Engineer: The target is a response regulator receiver protein from Burkholderiaceae: MTWQSARTRIWTGRTVESAANKFRVLVVDDNVDAADALAMYLQYENLELRTAYGGRQAVDVAIAWGPHMVIMDSSMPDCNGIEAAQHMRADARTSHIAIIAFTALDENEVRRHLADNEFDAYCQKGEPPSRLVALLARLTKK

The starting design is an 85-residue minibinder: MKSKKYKKYLKIRRKIIKELKKTKNSPQKKREKKAKKLFKEFRAKGGNDPKQILVLKILLTLHSVHNVDPDELDKFLEFAMDKFN

Folding the sequences together gives this model.
Amino acid sequence: MTWQSARTRIWTGRTVESAANKFRVLVVDDNVDAADALAMYLQYENLELRTAYGGRQAVDVAIAWGPHMVIMDSSMPDCNGIEAAQHMRADARTSHIAIIAFTALDENEVRRHLADNEFDAYCQKGEPPSRLVALLARLTKK
Amino acid sequence: MKSKKYKKYLKIRRKIIKELKKTKNSPQKKREKKAKKLFKEFRAKGGNDPKQILVLKILLTLHSVHNVDPDELDKFLEFAMDKFN
Repeated sequence: MTWQSARTRIWTGRTVESAANKFRVLVVDDNVDAADALAMYLQYENLELRTAYGGRQAVDVAIAWGPHMVIMDSSMPDCNGIEAAQHMRADARTSHIAIIAFTALDENEVRRHLADNEFDAYCQKGEPPSRLVALLARLTKK
Repeated sequence: MKSKKYKKYLKIRRKIIKELKKTKNSPQKKREKKAKKLFKEFRAKGGNDPKQILVLKILLTLHSVHNVDPDELDKFLEFAMDKFN
């Protein structure tokens, strides 16, 4: 197994950069406690964090706040992560954001339902958050 | 100097981490059941400080939902105490 195992994967060449040495990350999960706990953990990793608890709210926050990266739960019931990612890609204000599919589903199952540009990377839920931090670092330009 | 209440909280927290090791890498339902039980026990023993409640809720969620290794939770707790205290 490489550090880019079957439970984490980069899918596109999209990268982001920040002039301020900190990256803004939006955590999206309809489980409020899960989103808040992950966001607090990621502040430990010297990132700027906000949360959203549904796909519609995620699109609104992405437009207003301008995150560099979004960690998207692809299984949200009302506006699932795929639909939210599609909305972000369709809007010039958000189309450049690096989007990570963060889901309990296996990579192959998620990949079957996606066009090429909706998500830039995949991380399976249940991996330690340190794996997610490493993935986020790979999406940045140096 | 730390209060007697704070020292009691630290002992309870260490016991919680020890108990979470029993569900390390277990299925999520099992980790969630353990976390709920531990949180109820903390509250039943008089754990009503809002900051302590918040810190423990975050810690238990990191294990139960995000499968954080209980050994790594000690490192996160040092960071979280700086943020909340």

Where do they meet?

Analyst: Binder helices 3 and 4 cover a largely hydrophobic helical surface that includes target Ala34, Ala37, Leu38, Met40, Tyr41 and Tyr44. The loop between them reaches target Gly126 and Pro129. All structures and outcomes here are computed predictions, untested by experiment.

Engineer: Verdict on mutating binder lysine 21 to leucine?

Analyst: Predicted neutral. Neither side chain holds a target contact from this helix 1 position. The start remains our reference, the best design so far.

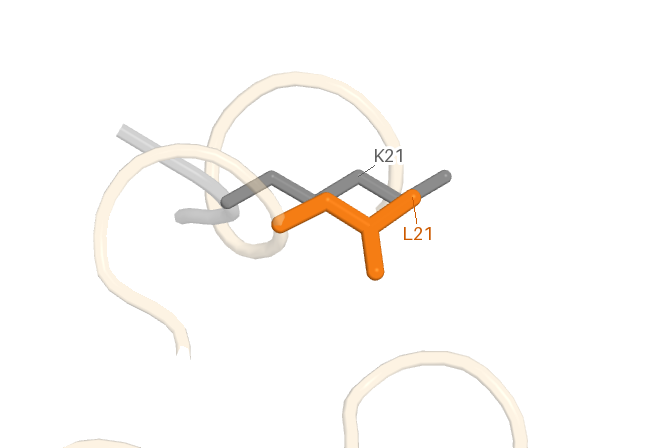
Lysine 21 to leucine, old side chain gray and new orange, with no target residue (otherwise blue) near enough to draw. Throughout, dashed lines are the polar contacts of just the one model drawn; the description keeps to bonds found in a majority of the models.

Engineer: Is threonine 23 to valine a help, a hindrance, or neither?

Analyst: Neither, as modelled, so it is left out. This helix 1 position stays off the interface.

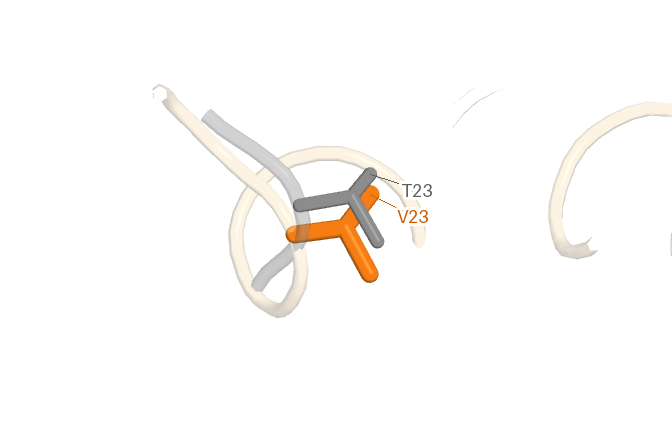
Threonine 23 to valine, with no target residue nearby.

Engineer: Would alanine 80 to leucine raise or lower binding?

Analyst: Raise it, the predictions say, making this the reference. Alanine has no lasting target contact from helix 4, whereas leucine reaches target Met40, plausibly burying more hydrophobic surface. Binder Lys83 also gains a hydrogen bond to target Gln43.

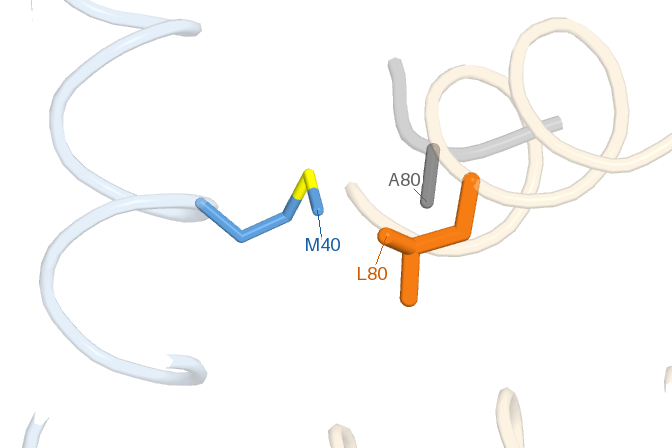
Alanine 80 to leucine, beside target Met40.

Engineer: Label asparagine 67 to leucine plus phenylalanine 76 to isoleucine: gain, loss, or neutral?

Analyst: A large predicted loss. In the reference, loop residue Asn67 hydrogen-bonds to the target's Gly126 backbone, and Phe76 in helix 4 rests against target Met40, Tyr41 and Tyr44. The variant cannot be placed reliably, and neither mutation can be singled out.

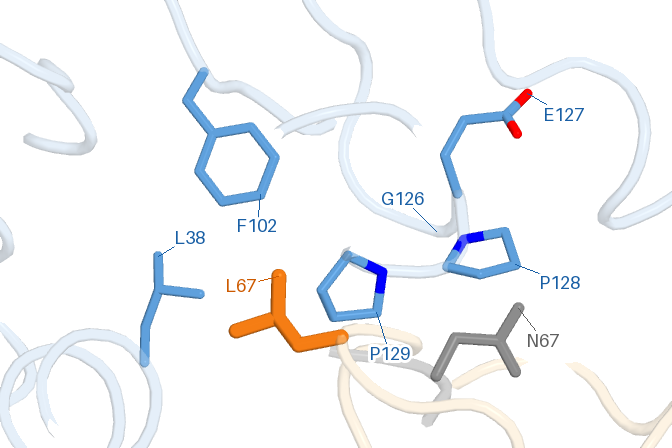
Asparagine 67 to leucine, overlaid on the earlier pose near target Gly126, Glu127 and Pro129.

Engineer: Your verdict on proline 27 to alanine with phenylalanine 76 to tyrosine?

Analyst: Strongly detrimental in the predictions, with no dependable bound arrangement. Binder Pro27 lies in a loop off the interface. Both substitutions of Phe76 accompany large losses, suggesting a closely fitted ring, though neither comes alone.

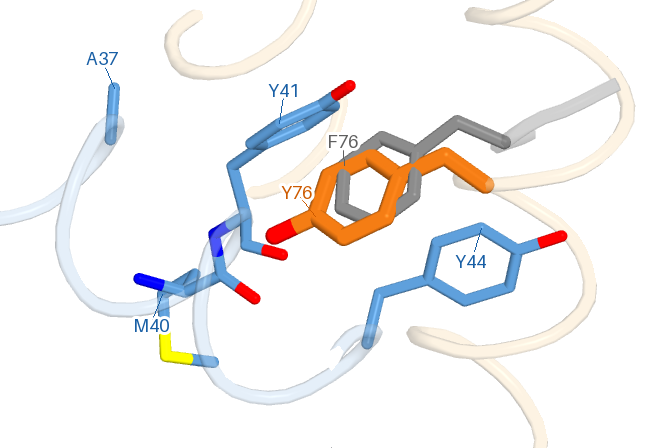
Phenylalanine 76 to tyrosine, among target Ala37, Met40, Tyr41 and Tyr44.

Engineer: Does asparagine 25 to phenylalanine with histidine 66 to tryptophan help or hinder?

Analyst: Neither is expected, so the reference stands. Loop position 25 stays clear of the target. In helix 3, tryptophan keeps histidine's hydrogen bond to the target's Ala34 backbone and adds packing against target Phe102 and Lys125. More contact need not mean a better design.

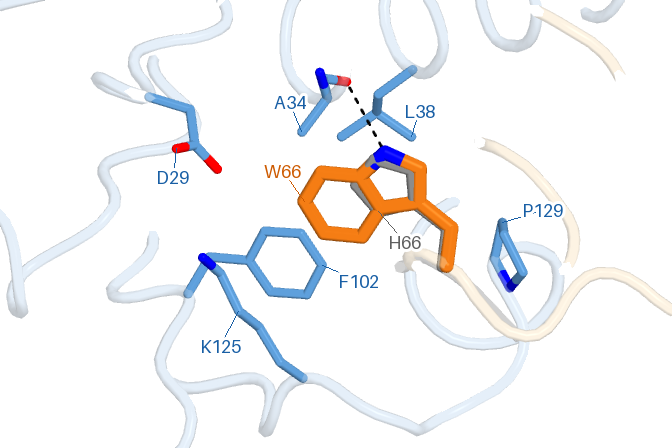
Histidine 66 to tryptophan, near target Ala34, Leu38, Phe102 and Lys125.

Engineer: Should asparagine 67 to serine raise or lower binding?

Analyst: Neither; predicted binding is about unchanged, and asparagine stays. Serine still touches target Gly126 without the hydrogen bond, suggesting that bond is dispensable.

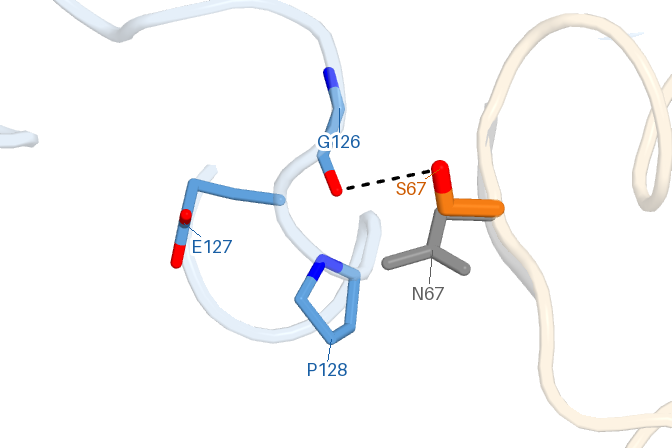
Asparagine 67 to serine, beside target Gly126, Glu127 and Pro128.

Engineer: Gain, loss, or neutral for valine 65 to leucine with phenylalanine 84 to histidine?

Analyst: A computed loss. Leucine in helix 3 settles against target Ala34, which valine only grazes. But binder positions 83 and 84 in helix 4 let go of target Met40, and the bond to target Gln43 disappears, perhaps outweighing the new packing.

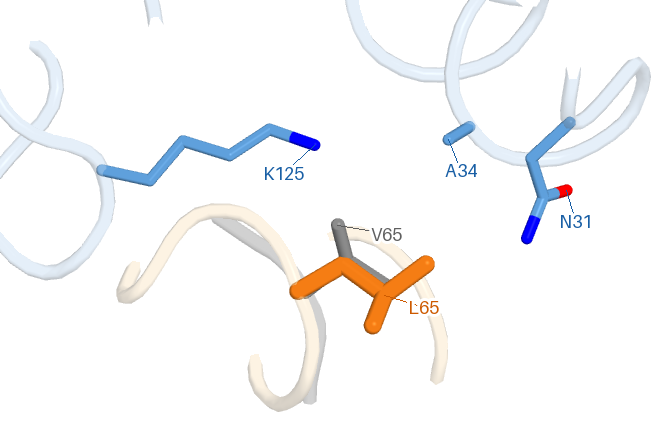
Valine 65 to leucine, near target Asn31, Ala34 and Lys125.

Engineer: Verdict on asparagine 67 to glutamate plus leucine 80 to glycine?

Analyst: Predicted to be very detrimental, with no trustworthy placement. Glycine removes the side chain covering target Met40 and may loosen helix 4, while glutamate puts charge where asparagine meets target Gly126. Either could matter.

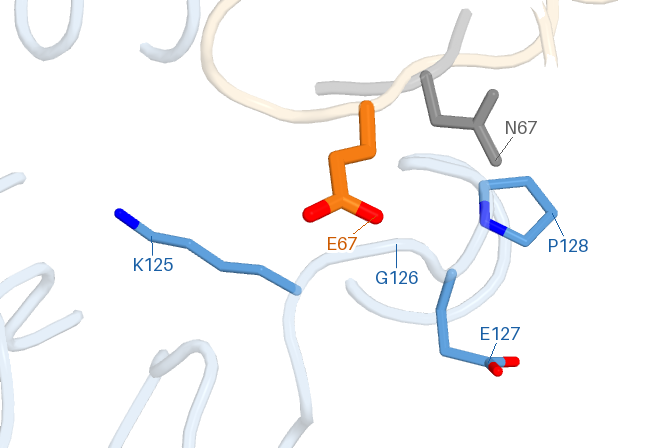
Asparagine 67 to glutamate, near target Lys125, Gly126 and Glu127.

Engineer: Serine 26 to leucine with lysine 83 to valine: help, hindrance, or neither?

Analyst: A hindrance, as modelled. Loop position 26 is off the interface either way. Lysine lies along target Met40 and bonds to target Gln43; short, nonpolar valine only brushes the methionine, which may explain the decline.

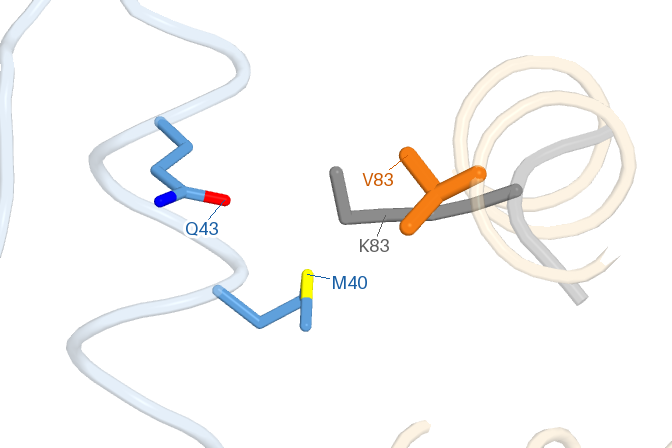
Lysine 83 to valine, beside target Met40 and Gln43.

Engineer: Relative to the reference, would lysine 34 to phenylalanine raise or lower binding?

Analyst: Raise it greatly, by prediction, and it is carried forward. Neither residue engages the target from helix 2. Binder Lys57 newly touches target Asp33, but that hardly explains so large an effect.

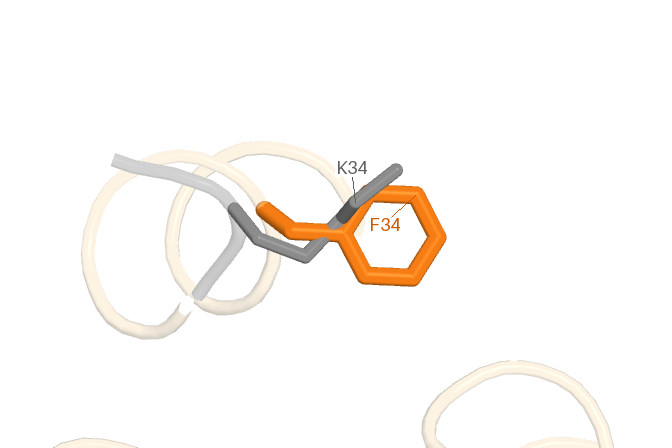
Lysine 34 to phenylalanine, with no target residue in range.

Engineer: How would you label threonine 23 to valine with glutamate 32 to leucine?

Analyst: A predicted loss, unexplained by contacts, since neither position has a steady one. The valine is neutral alone on an earlier reference, so suspicion falls on the leucine in helix 2, or the combination.

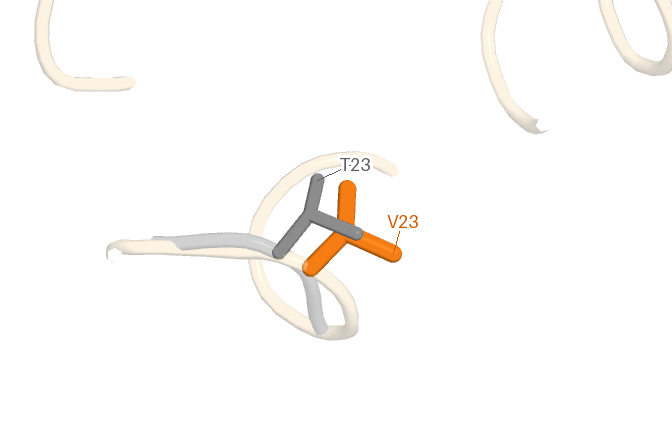
Threonine 23 to valine, with no target residue close enough to show.

Engineer: Verdict on phenylalanine 79 to tyrosine?

Analyst: Strongly detrimental, as computed. This helix 4 ring keeps target Tyr44 but loses target Gln43. Binder Lys83 also loses its bond to that glutamine, and binder Lys57 leaves target Asp33. The added hydroxyl apparently disturbs the fit.

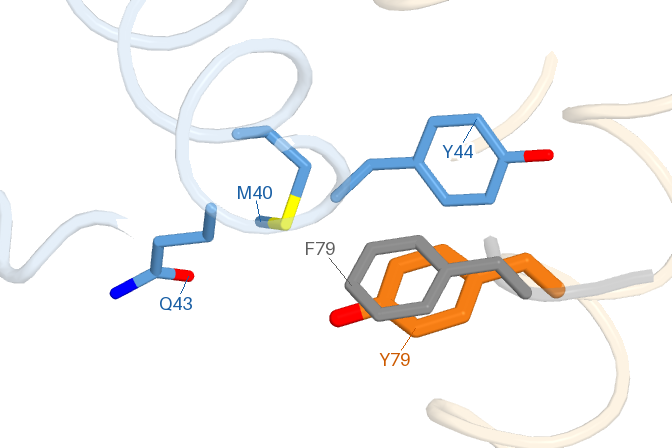
Phenylalanine 79 to tyrosine, beside target Met40, Gln43 and Tyr44.

Engineer: Is arginine 13 to tyrosine with glutamate 72 to aspartate a help or a hindrance?

Analyst: A predicted help, and both join the reference. Position 13 in helix 1 stays off the target, while the shorter acid in helix 4 now just grazes target Tyr41. The contacts offer no clear reason.

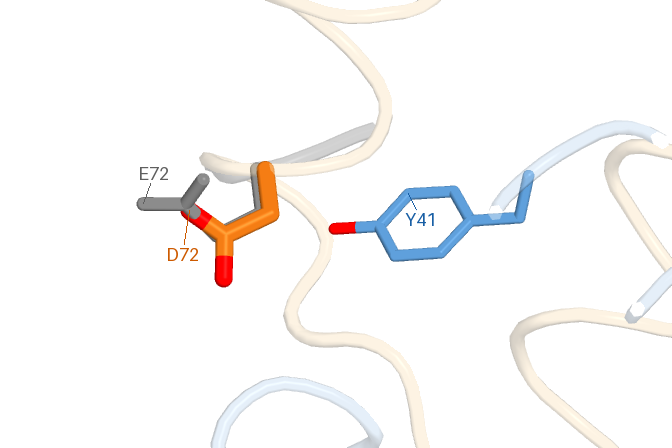
Glutamate 72 to aspartate, near target Tyr41.

Engineer: Would histidine 66 to glutamate with lysine 75 to alanine raise or lower binding?

Analyst: Lower it sharply, the predictions say. Histidine's hydrogen bond and packing at target Ala34 and Leu38 give way to a negative charge near target Asp29 and Asp73, so repulsion is a likely contributor. In helix 4, alanine keeps lysine's backbone hydrogen bond to target Tyr44.

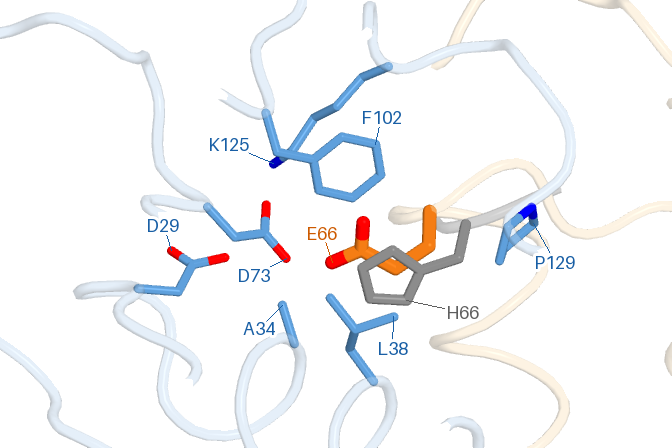
Histidine 66 to glutamate, among target Asp29, Ala34, Leu38 and Asp73.

Engineer: Label the trial of valine 68 to threonine with phenylalanine 84 to isoleucine.

Analyst: A modelled gain, and both are kept. In the loop, threonine retains target Pro129 but loses target Tyr41, and isoleucine only skims target Met40, where phenylalanine packs. Binder Lys83 trades its bond to target Gln43 for contact with that methionine, and binder Lys57 forms a salt bridge with target Asp33. These shifts may account for the gain, but neither mutation is isolated.

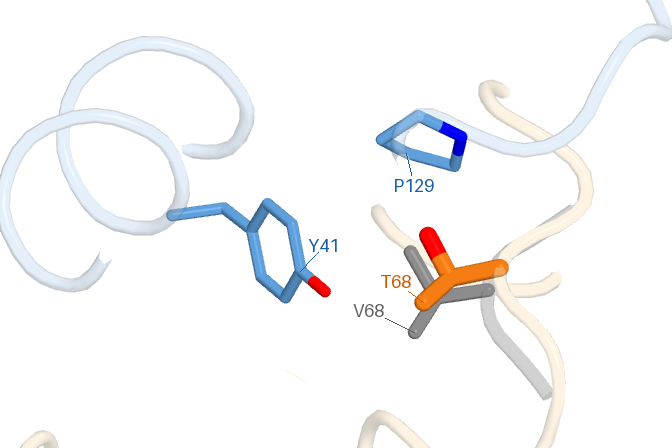
Valine 68 to threonine, near target Tyr41 and Pro129.

Engineer: Which design is best overall?

Analyst: That one, predicted to be far better than the start, with a confidently modelled interface: MKSKKYKKYLKIYRKIIKELKKTKNSPQKKREKFAKKLFKEFRAKGGNDPKQILVLKILLTLHSVHNTDPDDLDKFLEFLMDKIN

It carries Tyr13, Phe34, Thr68, Asp72, Leu80 and Ile84.

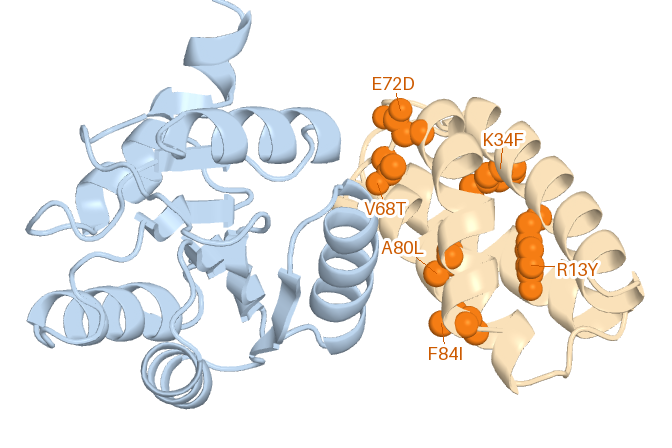
The final complex, target pale blue and binder pale orange, with side chains that differ from the start as orange spheres.

Engineer: What does this target want from a binder?

Analyst: The predictions favor hydrophobic cover for its helix: binder Ile58, Thr61 and Leu62 over target Ala37, a leucine at 80 on target Met40, and phenylalanines at 76 and 79 around target Tyr44. At the edges, binder Lys57 pairs with target Asp33, and long Lys83 lies along target Met40. Binder position 66 accepts a hydrogen-bonding ring, histidine or tryptophan, while 67 and 68 accept small polar residues. Away from the interface, binder Phe34 is favored for reasons that remain unclear.

The predictions disfavor tyrosine at binder position 79. Less certainly, because the evidence comes from paired mutations, they also disfavor replacing Phe76, shortening Leu80 or Lys83, and placing an acid at 66 beside the target's aspartates.